# Reading a minibinder interface on a thiamine phosphate synthase/TenI protein

The target is a thiamine phosphate synthase/TenI domain-containing protein from Campylobacterota, possibly a single domain of it: MRLYALLDEASLQRHGWSIERFVRRAMDLNAEIVQYRNKNGTASFIESRLKTITKLFGGKVIVNDHPELSDICDGVHLGQDDVMRYGTTIDGAVESLRNIVGHERWIGLSTHNRQEIETANRLDIDYVGLGACRATSTKSDANPLGCKKLSKLASLSKHPVAAIGGVKLDDVIEHVTWIVVGSGLYDD

The starting binder has 63 residues: VKDESPNRSPSHRALVRDVMAEHARFYMREKGGTIEDALAVLLELFDLAREEVEDARQALRAS

Computed backbone of the complex, before any changes:
């Protein structure tokens, strides 16, 4: 499976890893994408992290939830709630995001069900996240899709799908372009 | 078939091309048939523009 590495700042600090070590691990695993996620950092700190990742990593670098920082990396990823900060409808919100991000950089959108996938098919975005494959302690752990249902939903997507939520490095999920792994990269 | 493609990023168009090619390969593996049989199904399922169908066709014919 093609790898999408999720670099969460809190997870990095909890495991005592440097950002350089994480990026090296992702490169050793032939990751195509690294997303940097920091829910509590200042824009200045996040910008500094993105510059470091972009210098070290030859693939796509995506920032979580900071479209204004997409010009120093390769794009932005937003959740359903976060995207709505940019408009009163999801169509208008994505239009506004595309104006901020431009046409050269990626917009990713989280999805969780058939309706969100079918809605996303008409949006000017580059990929969707789809989850959760399994219950996790850090995300929605009430009702994961399961990897079989996740694969079936992915077959309805016009956009490439990044499978997320308790996904393991050795998982094989049909119709999915990438597997997203975060905590599973620290097992080295 | 739509006559015009959406106003989308160049990287998005290439990603859709590759996803459609993979869907077509899956269809042909499951159901048999030609590239054109698979593309006709995908055109209806995803409401593809003419340009998106042609992009996928070319990707499928490039080994």
């Amino acid at each position: 499976m093609r790898l999408y590495a999720l670099l969460d700042e809190a997870s990095l600090q909890r495991h005592g890893w440097s950002i350089e070590r994480f990026v090296r691990r992702a490169m050793d695993l032939n990751a195509e994408i690294v997303q940097y996620r920091n829910k509590n950092g200042t824009a200045s700190f996040i910008e500094s992290r993105l510059k470091t990742i972009t210098k070290l990593f030859g693939g796509k670098v995506i920032v979580n939830d900071h479209p204004e920082l997409s010009d120093i990396c390769d794009g932005v990823h937003l959740g359903q709630d976060d995207v709505m900060r940019y408009g009163t409808t999801i169509d208008g919100a994505v239009e506004s995001l595309r104006n901020i991000v431009g046409h050269e950089r990626w917009i990713g959108l989280s999805t969780h069900n058939r309706q969100e996938i079918e809605t996303a098919n008409r949006l000017d975005i580059d990929y969707v996240g789809l989850g959760a494959c399994r219950a996790t302690s850090t995300k929605s752990d009430a009702n994961p899709l399961g990897c079989k249902k996740l694969s079936k939903l992915a077959s309805l997507s016009k956009h490439p799908v990044a499978a997320i939520g308790g996904v393991k490095l050795d998982d094989v999920i049909e119709h999915v372009t990438w597997i997203v792994v975060g905590s599973g990269l620290y097992d080295d | 078939v739509k006559d015009e493609s959406p106003n989308r990023s160049p990287s998005h168009r290439a990603l859709v091309r590759d996803v459609m090619a993979e869907h077509a390969r899956f269809y042909m593996r499951e159901k048999g048939g030609t590239i054109e049989d698979a593309l006709a199904v995908l055109l209806e399922l995803f409401d593809l523009a003419r340009e998106e169908v042609e992009d996928a066709r070319q990707a499928l014919r490039a080994s």

The site consists largely of target loops around D126, K158, P160 and E174, with W106 on a nearby strand. The binder lays its first helix across them, while its second and third helices approach target K158. None of these binders has been made or assayed, so every structure and binding effect is a prediction.

Each mutant is compared with the parent sequence, meaning the best design up to that point.

## The first helix and its lead-in loop

R8Y changes a loop arginine that only brushes target H103, L123, D124 and H159. The predicted call is much worse binding. No reliable bound arrangement emerges, and the arginine's faint contacts do not explain why.

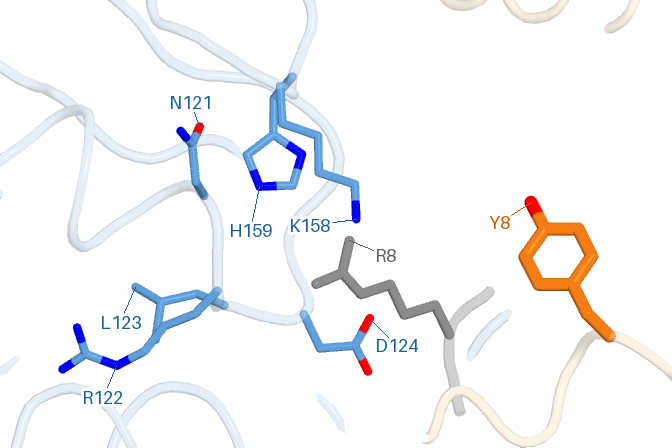
R8Y overlaid on the parent's pose near target N121 to D124, with the old side chain gray, the new one orange and target residues blue. These views use one predicted model apiece and draw its polar contacts as dashes; only those that persist from model to model count as bonds in the text.

H12V replaces a first-helix histidine resting against target D126. This mutant looks like a far weaker binder than the parent sequence in the prediction. Its placement is uncertain, suggesting that valine cannot stand in for histidine in this background.

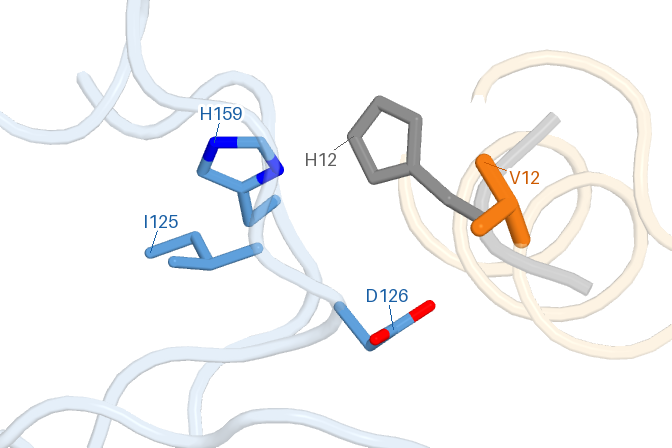
H12V overlaid on the parent's pose, beside target I125, D126 and H159.

V19N alters a mid-helix valine that sits against target P160. Carrying it, the binder is expected to be severely impaired. It finds no convincing docked position, perhaps because an amide is costly to bury against a nonpolar proline ring.

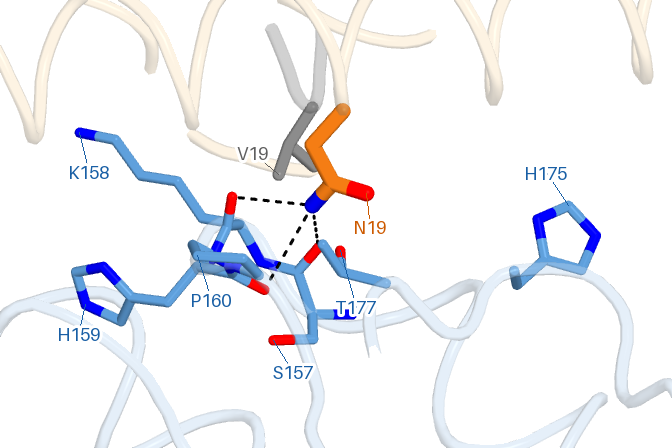
V19N with target S157 to P160, H175 and T177.

S11R lengthens a first-helix residue that just grazes target W106. Predicted binding moves upward, and S11R joins the parent sequence. The arginine lies against target E104 and W106, probably because its long, positive side chain suits both an acidic neighbor and an aromatic face.

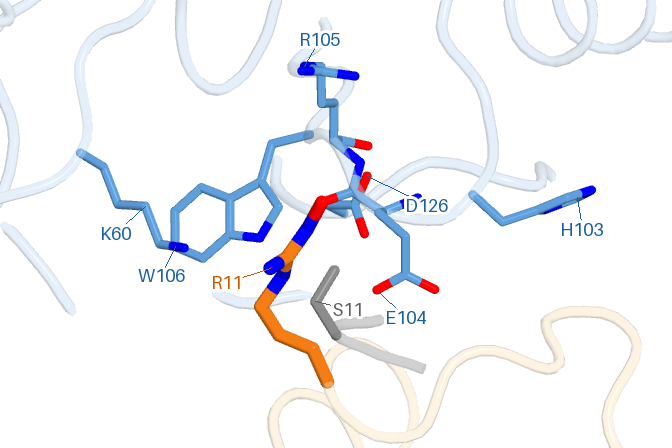
S11R with target H103 to W106 and D126.

## The central patch and its flanks

L15Y+V19S changes two first-helix residues: L15 touches target W106, D126 and P160, and V19 touches target H159 and P160. The mutant is modelled as a much poorer binder than the parent sequence, with no dependable placement. Tyrosine may crowd the patch while serine gives up nonpolar contact, but their effects cannot be separated.

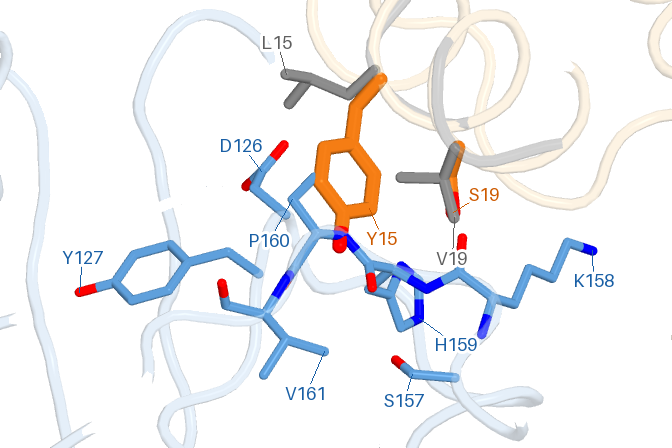
L15Y+V19S overlaid on the parent's pose, near target D126, Y127 and S157 to V161.

F46H swaps the second-helix ring that covers target L156, S157 and K158. The computed verdict is far worse binding. The complex is poorly defined, and a plausible reading is that this stretch needs a larger, less polar ring than histidine's.

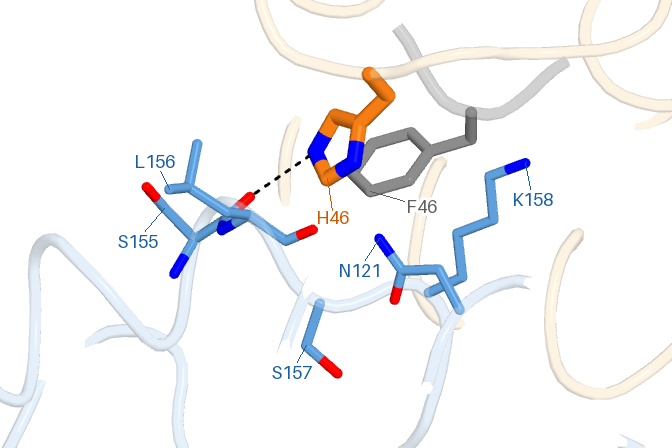
F46H with target N121 and S155 to K158.

L15F puts an aromatic ring where leucine meets target W106, D126 and P160. This looks like a much weaker binder in the prediction, and it has no clear docking position. Since phenylalanine is also hydrophobic, shape probably matters here.

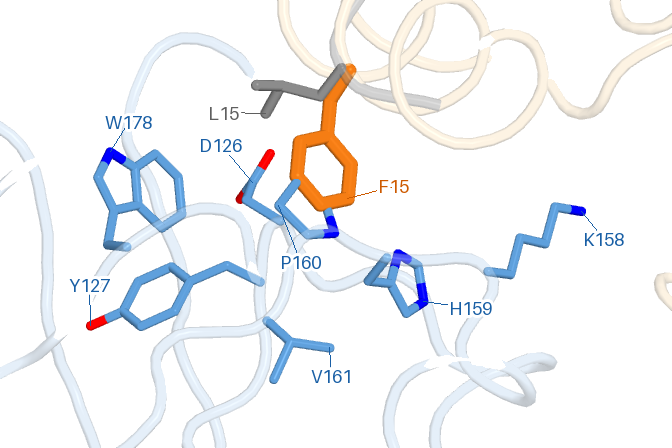
L15F overlaid on the parent's pose, near target D126, P160 and W178.

H12A+E52W replaces the histidine, now hydrogen bonded to the backbone of target I125, and a third-helix glutamate that forms a salt bridge with target K158. With both replacements, predicted binding is badly impaired. No trustworthy complex results, and losing either polar contact could be responsible.

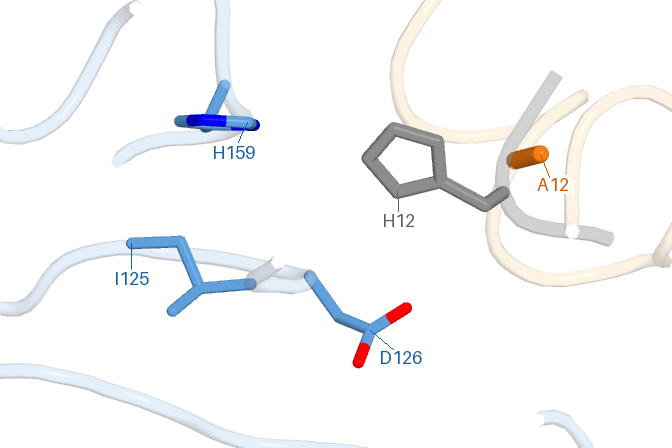
H12A overlaid on the parent's pose, beside target I125, D126 and H159.

## Both ends of the first helix, and the charged contacts

K31H sits at the far end of the first helix, where lysine makes no lasting target contact. The computed direction for binding is upward, so K31H is kept alongside S11R. Histidine makes no lasting contact either, leaving the gain unexplained by the interface.

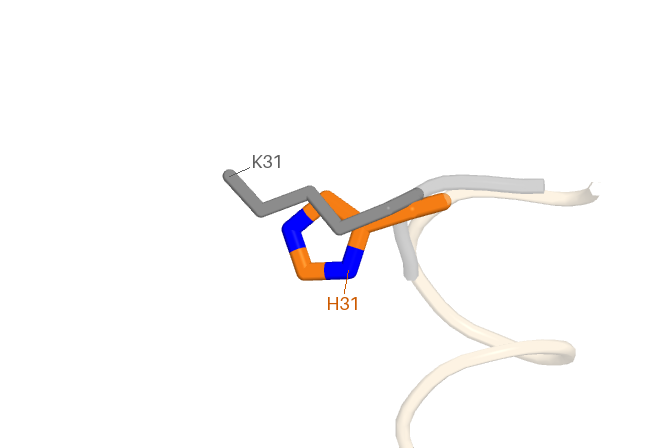
K31H, with no target residue close enough to draw.

H12V is now made in the S11R+K31H parent sequence, where histidine bonds to the backbone of target I125. The mutant is predicted to bind far less well than that parent. It cannot be placed reliably, possibly because valine's side chain cannot make that hydrogen bond and nothing here compensates.

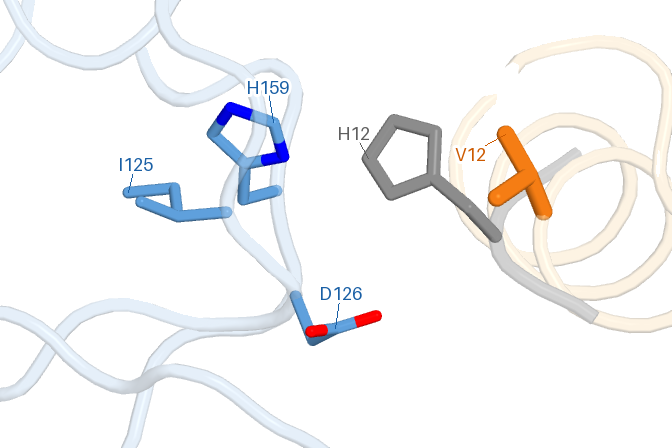
H12V superimposed on the parent's pose, with target I125, D126 and H159.

L15K puts a charge in place of the leucine touching target W106, D126 and P160. The call is much worse predicted binding. Lysine does form a salt bridge with target D126, and binder H23 gains a hydrogen bond to target H175. However, position 15 loses its packing against target W106 and P160, and binder H12 loses its backbone bond. The new polar contacts apparently cannot repay those losses.

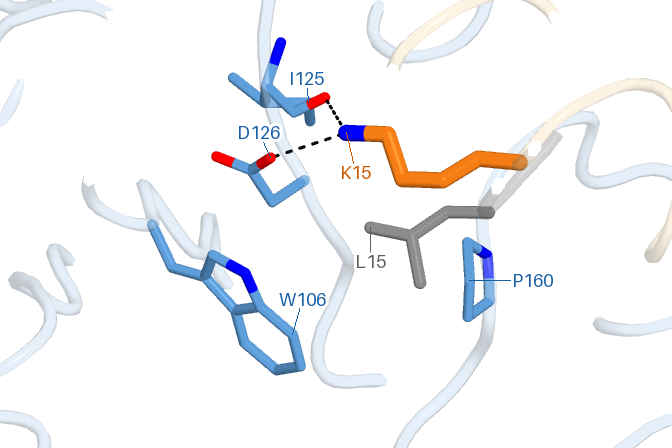
L15K with target W106, I125, D126 and P160.

E52M exchanges the glutamate paired with target K158 for a neutral side chain. As modelled, this looks like a far poorer binder than the parent sequence. It has no settled position on the target, which suggests that the charge pair helps anchor the third helix.

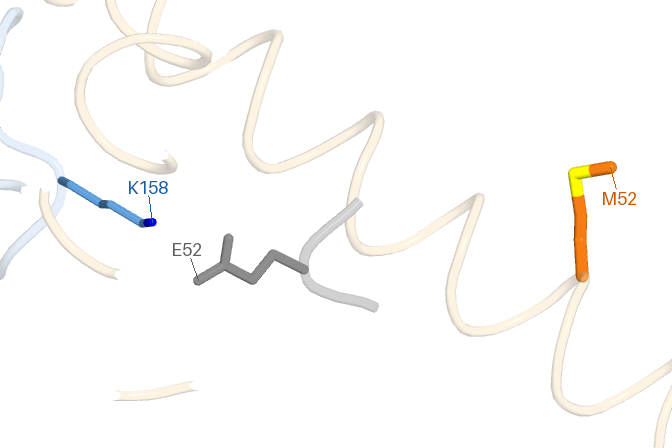
E52M overlaid on the parent's pose, beside target K158.

R8H changes the loop arginine, which has no persistent target contact in this parent sequence. Carrying histidine there, the binder is computed to be greatly weakened. Its placement is uncertain, and the contacts offer no explanation.

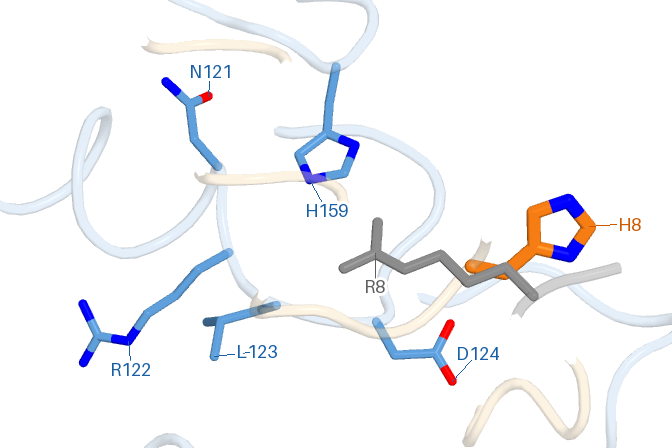
R8H overlaid on the parent's pose, near target N121 to D124 and H159.

## The first and second helices together

H12V+L45K replaces the histidine bonded to the backbone of target I125 and a second-helix leucine with no consistent target contact. Predicted binding goes up, and both replacements enter the parent sequence.

V12 nestles against target I125 and D126, while K45 hydrogen bonds to the backbone of target S155. The binder's lead-in loop also engages, with R8 bonding to the backbone of target N121 and S9 to target H103, although L15 loses contact with target W106. H12V alone fares badly in the same parent, so L45K makes the difference when valine is present, perhaps by supplying another anchor. L45K is not tried alone, so whether valine adds anything is unknown.

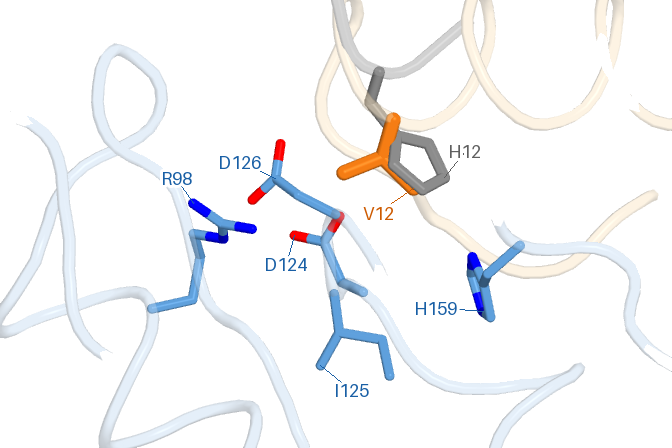
H12V with target R98, D124, I125, D126 and H159.

L15V+E52N shortens the leucine lying against target D126 and P160 and neutralizes the partner of target K158. This mutant is expected to be a much worse binder than the parent sequence. No clear complex forms in the model. The lost charge could suffice, as E52M suggests, though valine's shorter reach may contribute.

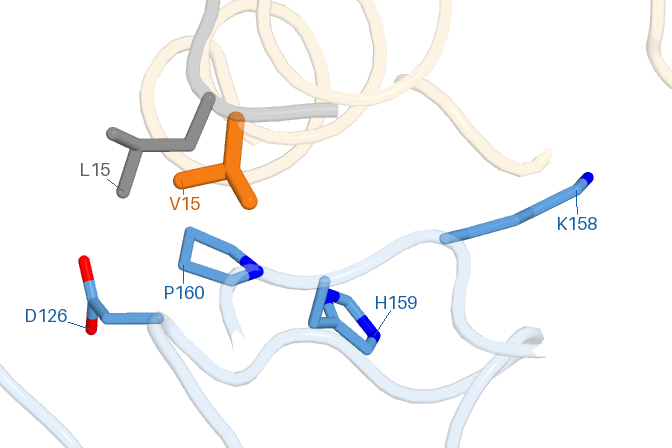
L15V overlaid on the parent's pose, near target D126 and K158 to P160.

F46H returns in the updated parent sequence, where phenylalanine still covers target L156, S157 and K158. The predicted verdict is far weaker binding. The binder docks differently, with H46 touching target M84 and making backbone-mediated hydrogen bonds with target D81 and R85. These contacts probably reflect a lost grip on the original site.

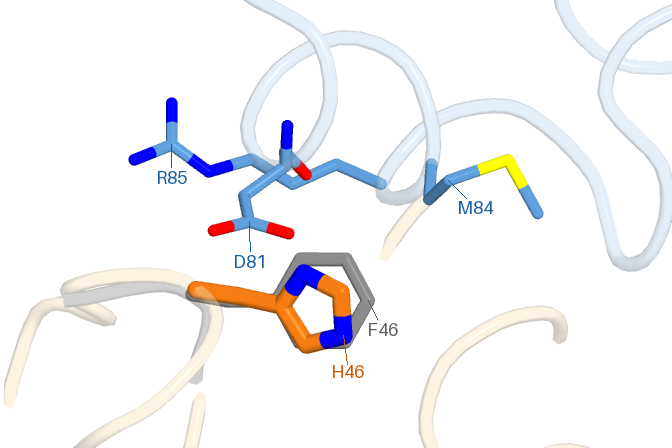
F46H near target D81, M84 and R85, with the parent laid onto the mutant's pose.

L15Y+F26N changes the leucine against target D126 and P160 and a first-helix phenylalanine against target E174 and H175. The prediction makes this look like a much poorer binder. It too docks differently, with Y15 on target I100 and N26 skimming target T88. Added bulk at 15, the missing ring at 26, or both could be the cause.

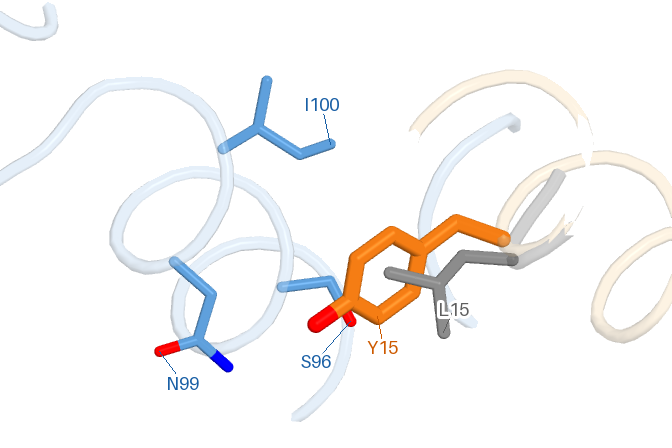
L15Y near target S96, N99 and I100, with the parent laid onto the mutant's pose.

L48Q alters a leucine in the loop after the second helix, in only glancing contact with target K158. With glutamine there, modelled binding is heavily impaired and the docking is unresolved. So slight a contact does not explain this, though leucine might support the binder's own fold.

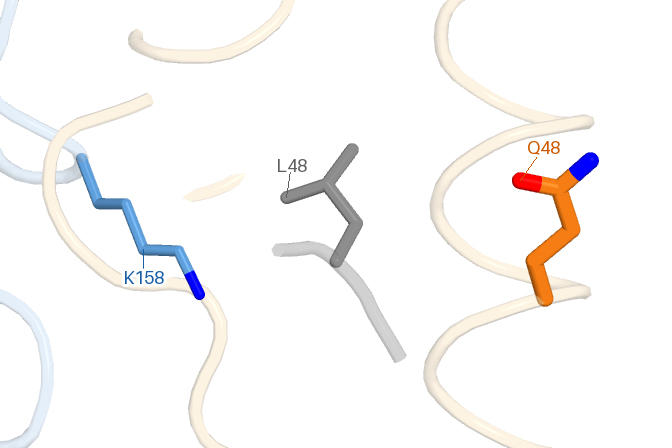
L48Q overlaid on the parent's pose, beside target K158.

## The whole interface

The best design carries S11R+H12V+K31H+L45K and is predicted to bind far better than the start, with a confidently modelled interface.

Its sequence is: VKDESPNRSPRVRALVRDVMAEHARFYMREHGGTIEDALAVLLEKFDLAREEVEDARQALRAS

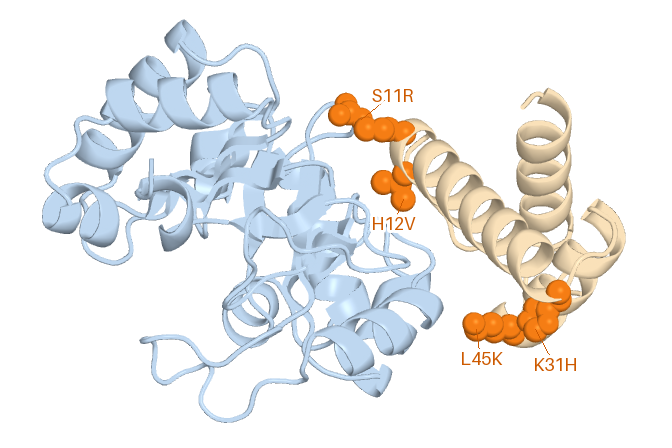
The final complex, with the target pale blue, the binder pale orange and side chains that differ from the start as orange spheres.

The predictions favor a nonpolar center with closely fitted shapes: leucine at 15 against target D126 and P160, valine at 19 against target K158 to P160, and phenylalanine at 46 over target L156 to K158. Binder V16, M20, H23 and F26 extend the contact surface, and R29 pairs with target E174, but none of these is varied alone.

Around that center, they favor glutamate at 52 for target K158, arginine at 11 for target E104 and W106, and lysine at 45 for the backbone of target S155. Valine at 12 is favored only in the company of K45. R8, H31 and L48 are also preferred, for reasons their contacts do not fully reveal.

The changes to avoid, according to the predictions, are aromatic rings or lysine at 15, more polar residues at 19, 46 or 48, and loss of the negative charge at 52.